The site on this target, a ubiquitin-like domain-containing protein, is chemically mixed. A binder has to cover nonpolar side chains on a sheet while also meeting the polar backbone of the neighbouring loops, and a side chain suited to one job may be poor at the other.

Target sequence: MFEEDEFDEDLEDVAEKTPSISAKTPIPPPVVKGKKINLFFMSTIGPGEKKEKLGINTGNRVGDIKTTVGNLFGLNSPDFHLSYGGVTMDEANPLQDYDVGDGDTVLLIPASTAG

The starting binder is a helical minibinder of 66 residues: MITVEELLRLLRENGYRLDDADDPEEFAREVLERQRKYGGREKSPDQIVREFYYQYLFEIRKARRS

The two are predicted to dock like this:
């Protein structure tokens, strides 16, 4: 009788009340001046994709964020890429080069072959 | 740099379907423009196709969860 709609809302509500994630995954200092924002990081693989919220500074280097995100999802940095708006973000650049905004979603996309 | 036509062909050849998109050519053009502007380092055609497909799935699922 009840459908999946209520299920999704319950998960989001619980996640907002326990902000422990940002305290466990330190990110190195930003490399340029930026702003503090919250981003959702989402795995797009399979029907059970995970979504994690993380507070970051847009001046942080993408590679540093990638390491922290990898620890959250149990993935090694070479095994995935961070993609925003269909563009894989370069690890050497600060996040703000890609015009990411507060509350946006960044996708974790599996890397094909490292090489 | 691959073209919109080449991207759509590679998607089809790899079994990625865009049947739900109203204008897959326009969507592909927008994504490729962003990749040209922000992509920097080069990516293989396979990775370009995968990045596009995952973004497309995200947009479709987001639209359907309303």
């Amino acid at each position: 009788m009840f459908e999946e709609d209520e299920f999704d809302e319950d998960l989001e509500d619980v996640a907002e009340k326990t902000p422990s994630i940002s305290a466990k995954t330190p990110i190195p200092p930003p490399v340029v001046k930026g702003k503090k924002i919250n981003l959702f990081f989402m795995s797009t693989i399979g029907p059970g994709e995970k979504k994690e919220k993380l507070g970051i500074n847009t001046g942080n280097r993408v590679g540093d964020i990638k390491t922290t995100v990898g620890n959250l999802f149990g993935l090694n940095s070479p095994d995935f890429h961070l993609s925003y708006g269909g563009v894989t973000m370069d690890e050497a650049n600060p996040l703000q080069d890609y015009d990411v905004g507060d509350g946006d979603t960044v996708l974790l996309i599996p890397a094909s072959t490292a090489g | 740099m691959i073209t919109v036509e080449e991207l759509l062909r590679l998607l089809r050849e790899n079994g990625y379907r865009l049947d739900d998109a109203d204008d897959p050519e326009e969507f592909a053009r927008e994504v490729l423009e962003r990749q040209r502007k922000y992509g920097g380092r080069e990516k293989s055609p396979d990775q370009i196709v995968r990045e596009f497909y995952y973004q497309y799935l995200f947009e479709i699922r987001k639209a359907r969860r309303s």

Every structure and outcome here comes from computational prediction, and none from a laboratory measurement.

## Design 1: positions 39, 51 and 65

What happens when the starting binder takes G39R in a loop, with E51F and R65T in helix 3? The swaps are predicted to destabilize the complex. Binder E51 packs against and hydrogen-bonds to target T88, while G39 and R65 only graze the target. The variant has no reliable placement, so no swap can be singled out, and the start remains the running best.

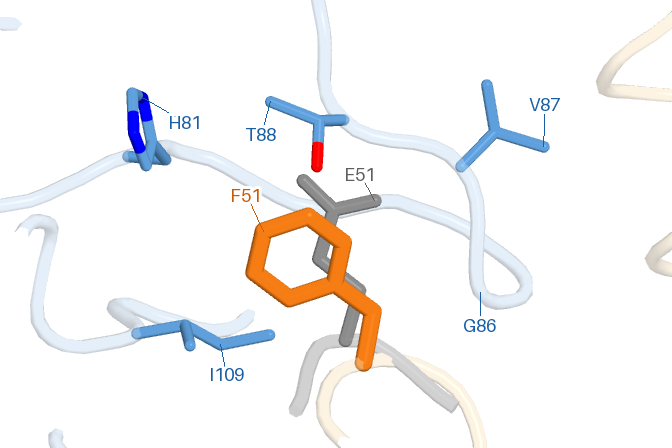
Binder swap E51F near target G86, T88 and I109, with the old side chain gray, the new one orange and target residues blue. The close-ups each come from a single predicted structure, whose polar contacts are dashed; the discussion ignores those that don't recur across predictions.

## Design 2: position 47

Does Q47M, in helix 3, make a difference? Predicted stability is essentially unchanged. The glutamine only brushes target H81, and methionine brushes H81 and T88. Neither has much hold here, and the swap is not kept.

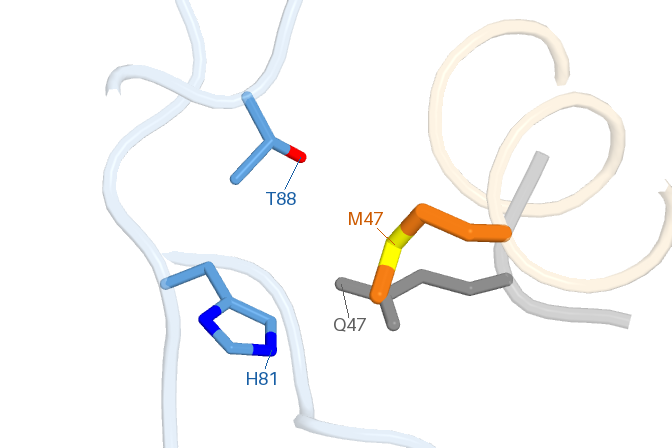
Binder swap Q47M beside target H81 and T88.

## Design 3: positions 51 and 65

How do two lysines, E51K and R65K, fare? The prediction is a destabilized complex, with no dependable binding geometry. R65K conserves the charge at a marginal position, whereas E51K reverses it directly against target T88, making it the likelier cause. Both are dropped.

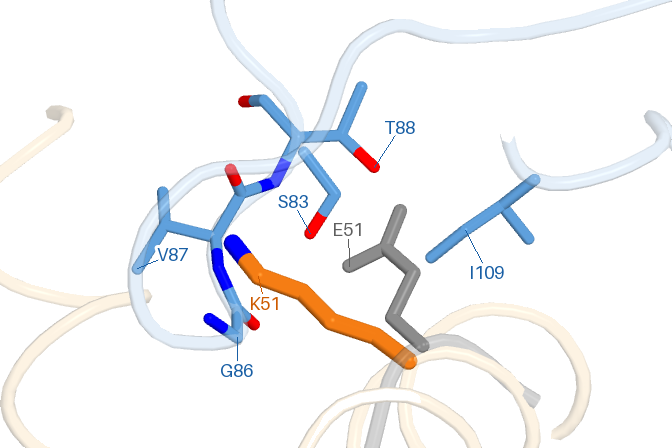
Binder swap E51K, overlaid on the earlier pose, near target G86, T88 and I109.

## Design 4: positions 33 and 51

What about E33R in helix 2 together with E51A? This pair is predicted to stabilize the complex and becomes the running best. Position 33 has no lasting target contact either way. Alanine gives up the hydrogen bond to target T88 and sits lightly against S83, G86, T88 and I109.

Elsewhere, binder K43 gains a salt bridge to target D90, and binder Q55 a hydrogen bond to the G85 backbone. A smaller residue may let the helix settle closer, although the two swaps are not separated.

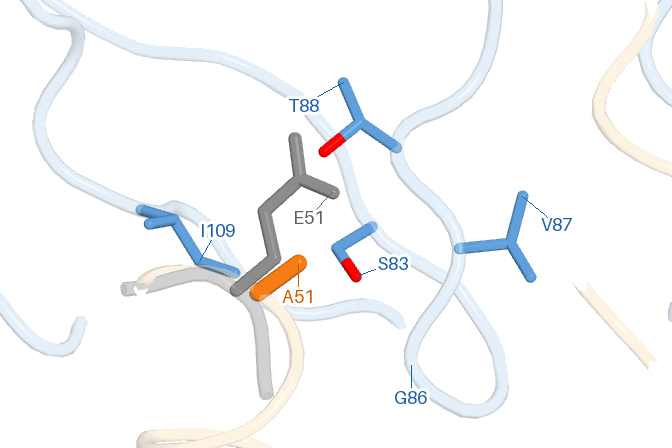
Binder swap E51A among target S83, G86, T88 and I109.

## Design 5: positions 35, 43 and 58

Where do Q35N in helix 2, K43Q in the following loop and F58Y in helix 3 lead? Together they are predicted to stabilize the complex, and all three carry forward. N35 still packs on target V87 and adds a hydrogen bond to the G86 backbone. Q43 trades the D90 salt bridge for a bond to the T88 backbone.

Y58 covers target M42, T105 and L107 as phenylalanine does, while its hydroxyl allows a hydrogen bond to T105. Binder A51 also now packs on G86. Any of these could contribute.

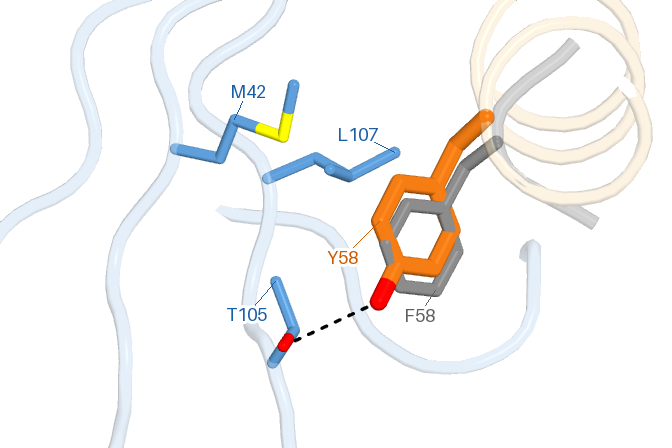
Binder swap F58Y against target M42, T105 and L107.

## Design 6: positions 34 and 51

How does the interface take the nonpolar swaps R34F, in helix 2, and A51I? They are predicted to destabilize the complex severely and are discarded. The model finds no convincing pose. Phenylalanine cannot replace binder R34's hydrogen bond to the target G85 backbone, and branched isoleucine may crowd G86, so either could be responsible.

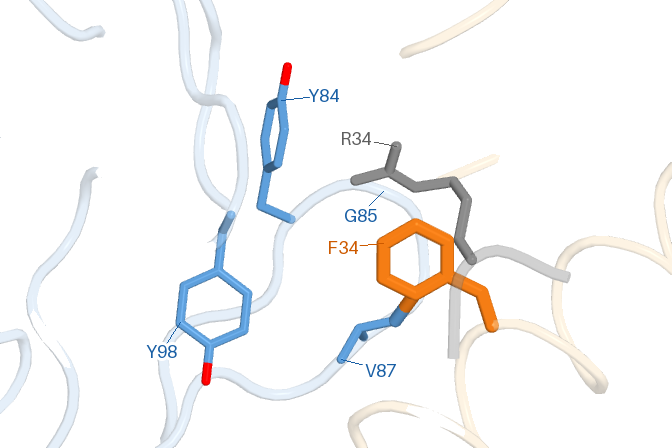
Binder swap R34F near target Y84, G85, V87 and Y98.

## Design 7: positions 46 and 50

What follows from replacing two charges in helix 3 through D46L and R50I? The complex is predicted to be stabilized, giving a new running best. L46 packs on target S112, where aspartate has no steady contact. I50 keeps the packing on I109 and S112 but loses arginine's hydrogen bonds to the P110 and A111 backbone.

Binder Q47 now packs on S112 and bonds to the backbone of P110 and S112. It may be taking over the arginine's polar role.

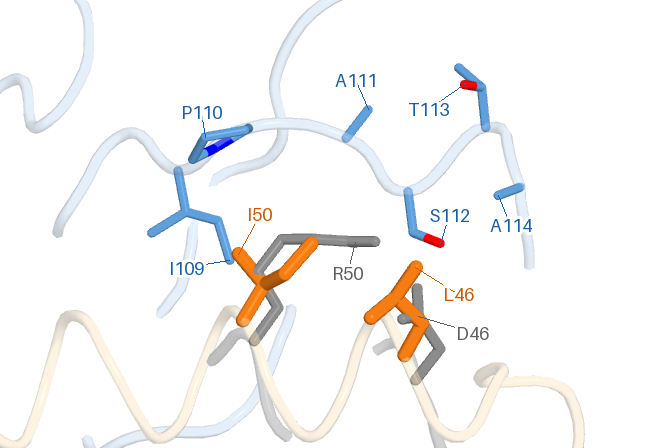
Binder swaps R50I and D46L beside target I109, P110, A111 and S112.

## Design 8: positions 50 and 52

What do I50V and F52M, both in helix 3, do? They are predicted to destabilize the complex and are not retained. Valine, one carbon shorter, reaches target I109 but no longer S112, and binder Q47 loses its bond to the P110 backbone. Position 52 only skims G86 either way. The losses around position 50 plausibly outweigh new packing between binder Y38 and target V87.

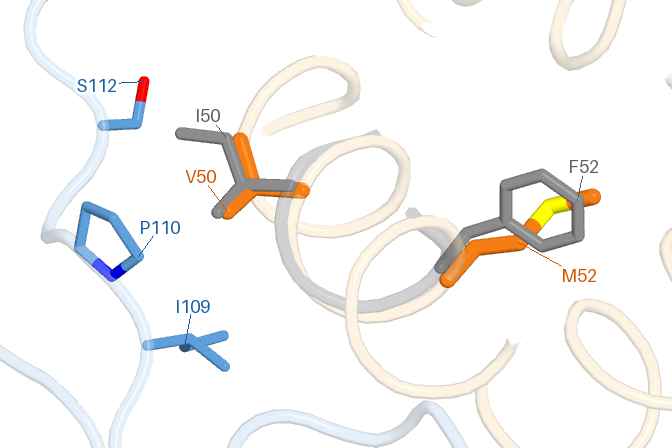
Binder swaps I50V and F52M, with target I109, P110 and S112.

## Design 9: position 61

How does the charge reversal R61E, late in helix 3, turn out? It is predicted to stabilize the complex and joins the running best. Binder R61 forms a salt bridge with target E49, whereas the glutamate has no persistent target contact. The contacts do not explain this gain, but the salt bridge is evidently dispensable in the model.

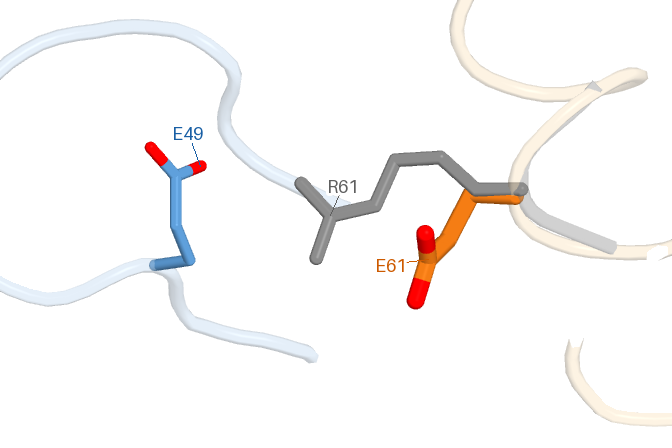
Binder swap R61E near target E49.

## Design 10: positions 47, 52 and 58

What comes of combining Q47N, F52L and Y58P in helix 3? A large destabilization is predicted, with no trustworthy pose, so the running best stands. Asparagine may be too short for Q47's bonds to target P110 and S112. Proline removes the ring covering M42, T105 and L107 and tends to break helices. F52, with its faint G86 contact, has less to lose at the interface.

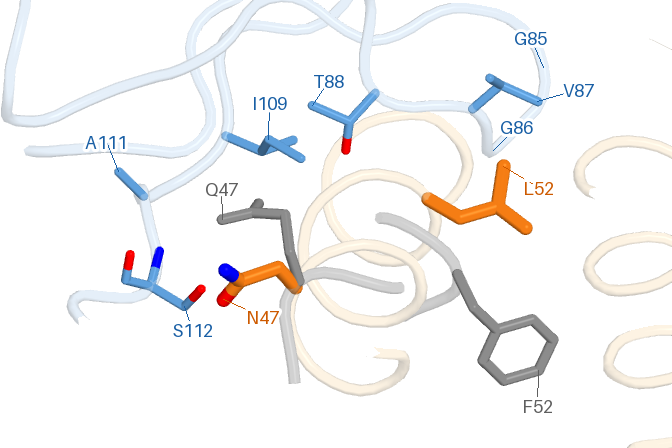
Binder swaps Q47N and F52L, overlaid on the earlier pose, near target G86, T88 and S112.

## Design 11: positions 5 and 51

What is the effect of E5R in helix 1 with A51N? The pair is predicted to destabilize the complex sharply and is set aside. Position 5 makes no steady target contact before or after. N51 keeps alanine's packing on target G86, adds I109 and hydrogen-bonds to T88, but binder Q47 stops packing on T88. More contacts at one position need not improve the whole interface.

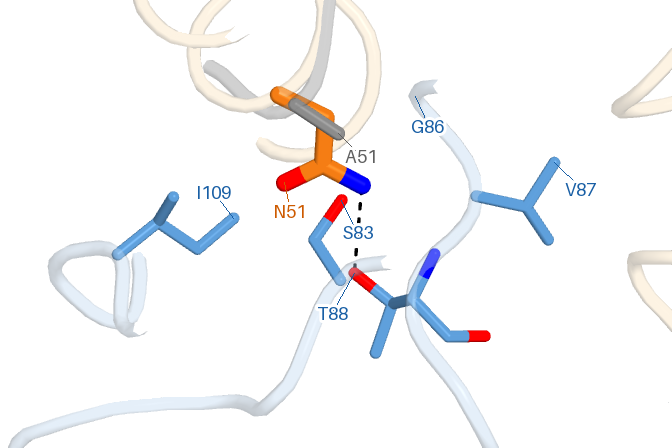
Binder swap A51N near target G86, T88 and I109.

## Design 12: positions 38 and 58

How does the binder respond to Y38N in helix 2 and Y58R in helix 3? The predicted destabilization is large, and neither swap stays. Binder Y38 lies against target V87, Y98 and D99 and hydrogen-bonds to D99, while Y58 covers the patch around M42. The variant cannot be placed reliably, probably because neither a short amide nor a flexible charged chain replaces a broad ring, though their shares are unknown.

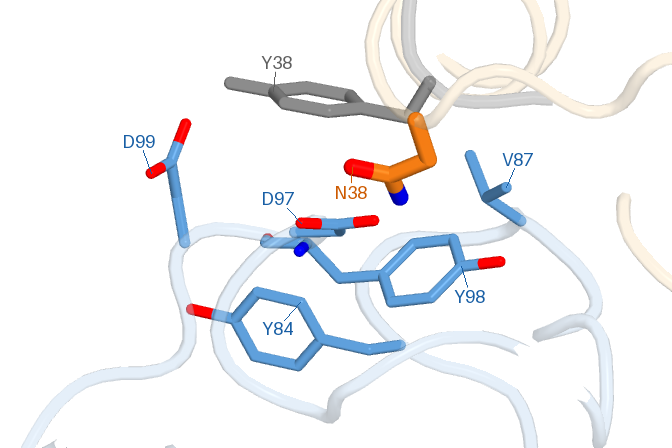
Binder swap Y38N, overlaid on the earlier pose, near target V87, Y98 and D99.

## Design 13: position 51

What does A51N do alone? It is predicted to destabilize the complex, though less than alongside E5R, and alanine stays. Asparagine again gains target I109 and a hydrogen bond to T88. However, binder Q47 loses its T88 packing and a bond to S112, and binder I50 comes off I109. The added bulk seems to displace its neighbours.

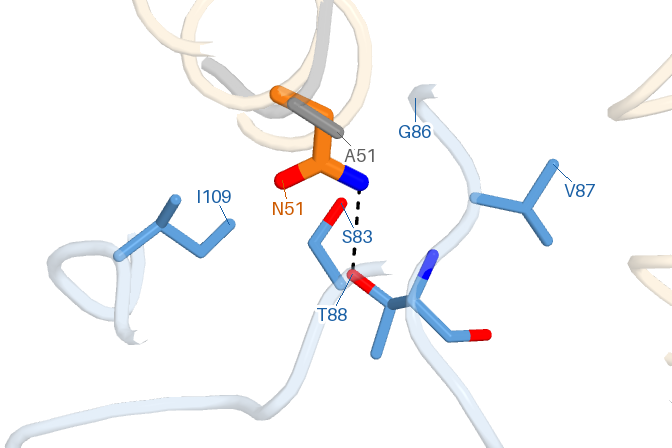
Binder swap A51N among target S83, G86, T88 and I109.

## Design 14: position 35

Does it matter if N35Q restores the original glutamine? It does: the reversal is predicted to destabilize the complex, so N35 remains. Glutamine still packs on target V87 but loses the hydrogen bond to the G86 backbone, and binder A51 no longer packs on G86. The shorter amide appears better matched to this loop.

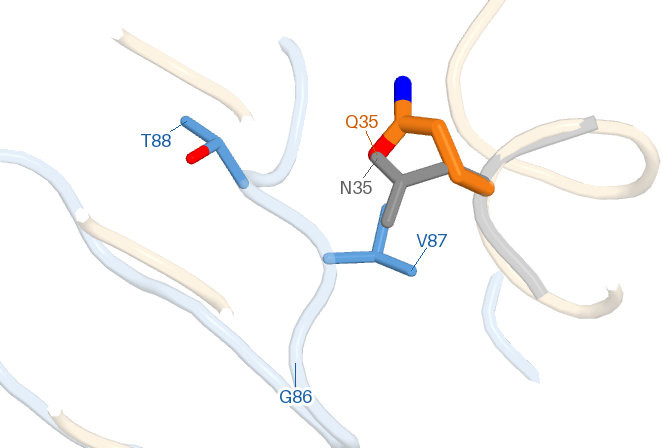
Binder swap N35Q beside target G86, V87 and T88.

## Design 15: position 47

How does Q47M fare in the current running best? This time it is predicted to destabilize the complex and is left out. Methionine packs on target H81 and I109, but cannot reproduce glutamine's hydrogen bonds to P110 and S112. Binder L46 also loses S112, and binder E61 comes near the like charge of target E49. A swap that was neutral in design 2 now carries a cost, probably because Q47 has since acquired a job.

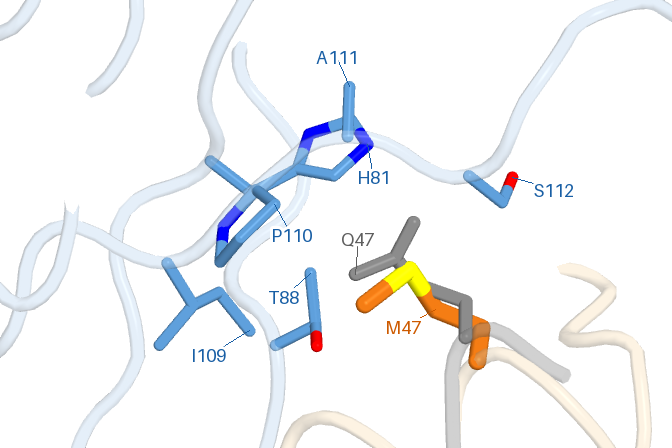
Binder swap Q47M near target H81, I109, P110 and S112.

## Design 16: positions 35 and 40

What if N35Q is paired with the loop swap G40L? The prediction is destabilization, leaving the running best as it is. Position 40 has no regular target contact with either residue. Binder Q47 gains packing on target A111 and binder I50 on P110, but the N35 bond and A51 packing at G86 disappear, as with N35Q alone.

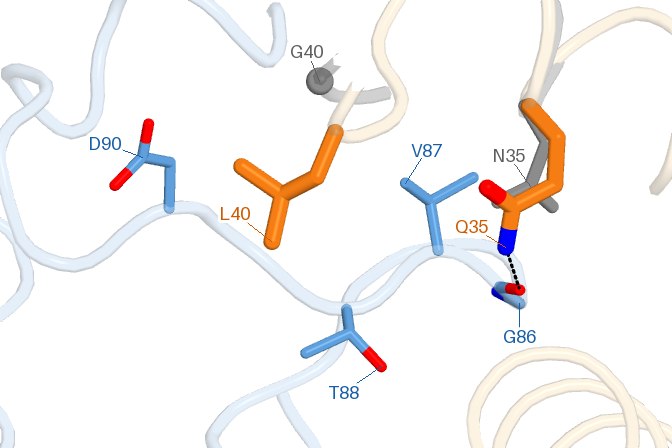
Binder swaps N35Q and G40L, with target G86, V87, T88 and D90.

## Design 17: positions 47 and 57

And Q47M together with L57R, also in helix 3? These are predicted to destabilize the complex and are not adopted. Neither residue at 57 touches the target consistently. Methionine packs on target H81 and T88 but again lacks the hydrogen bonds to P110 and S112, which likely explains the loss.

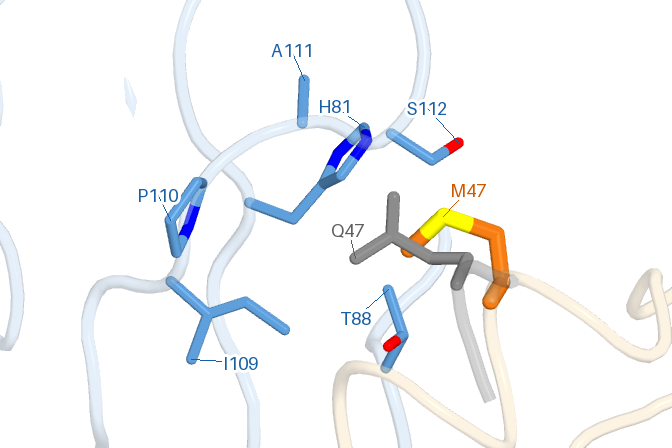
Binder swap Q47M near target H81, T88, P110 and S112.

## Design 18: position 31

What does V31P do in helix 2? It is predicted to destabilize the complex greatly and is rejected. Binder V31 packs on target G86, and with proline no credible pose emerges. Proline lacks the backbone NH that a helix uses, so it may distort the segment carrying R34, N35 and Y38.

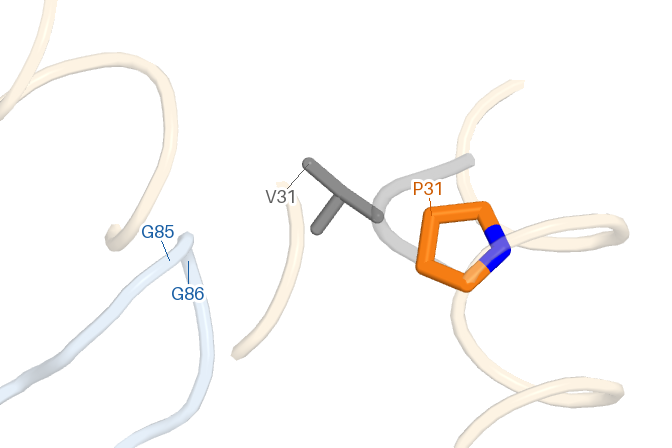
Binder swap V31P, overlaid on the earlier pose, near target G85 and G86.

## What this target wants

The best overall is design 9, which carries E33R, Q35N, K43Q, D46L, R50I, E51A, F58Y and R61E. Its interface is modelled with confidence, and its complex is predicted to be far more stable than the starting one.

Final sequence: MITVEELLRLLRENGYRLDDADDPEEFAREVLRRNRKYGGREQSPLQIVIAFYYQYLYEIEKARRS

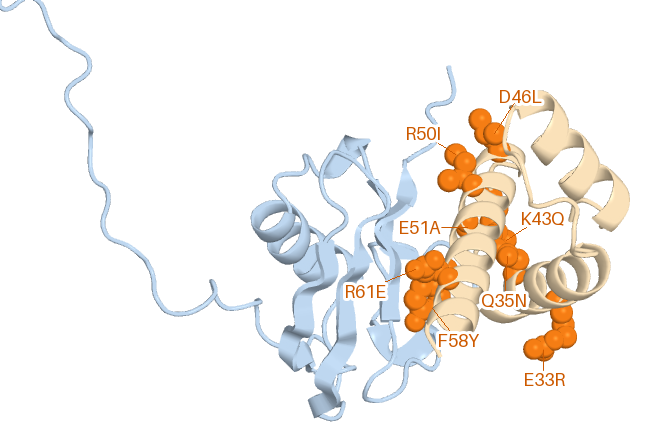
The final complex, with the target pale blue, the binder pale orange and side chains that differ from the start as orange spheres.

The predictions favor a close fit around the target's G85–G86 loop, where the absence of side chains exposes the backbone. Binder R34, N35 and Q55 supply hydrogen bonds, while V31 and a small A51 provide packing. Around target I109 to S112, they favor nonpolar L46 and I50 beside a hydrogen-bonding Q47.

Aromatic rings cover the rest in the model: binder Y38 on target V87, Y98 and D99, Y54 on T44, I109 and P110, and Y58 on M42, T105 and L107. Position 61 does better with glutamate than with a salt-bridging arginine, for reasons the contacts leave open.

The predictions argue against larger residues at 51, glutamine at 35, methionine at 47 once its hydrogen bonds are established, and proline in the contacting helices. On the weaker evidence of combined swaps, they also discourage replacing R34, shortening I50 or removing the rings at 38 and 58.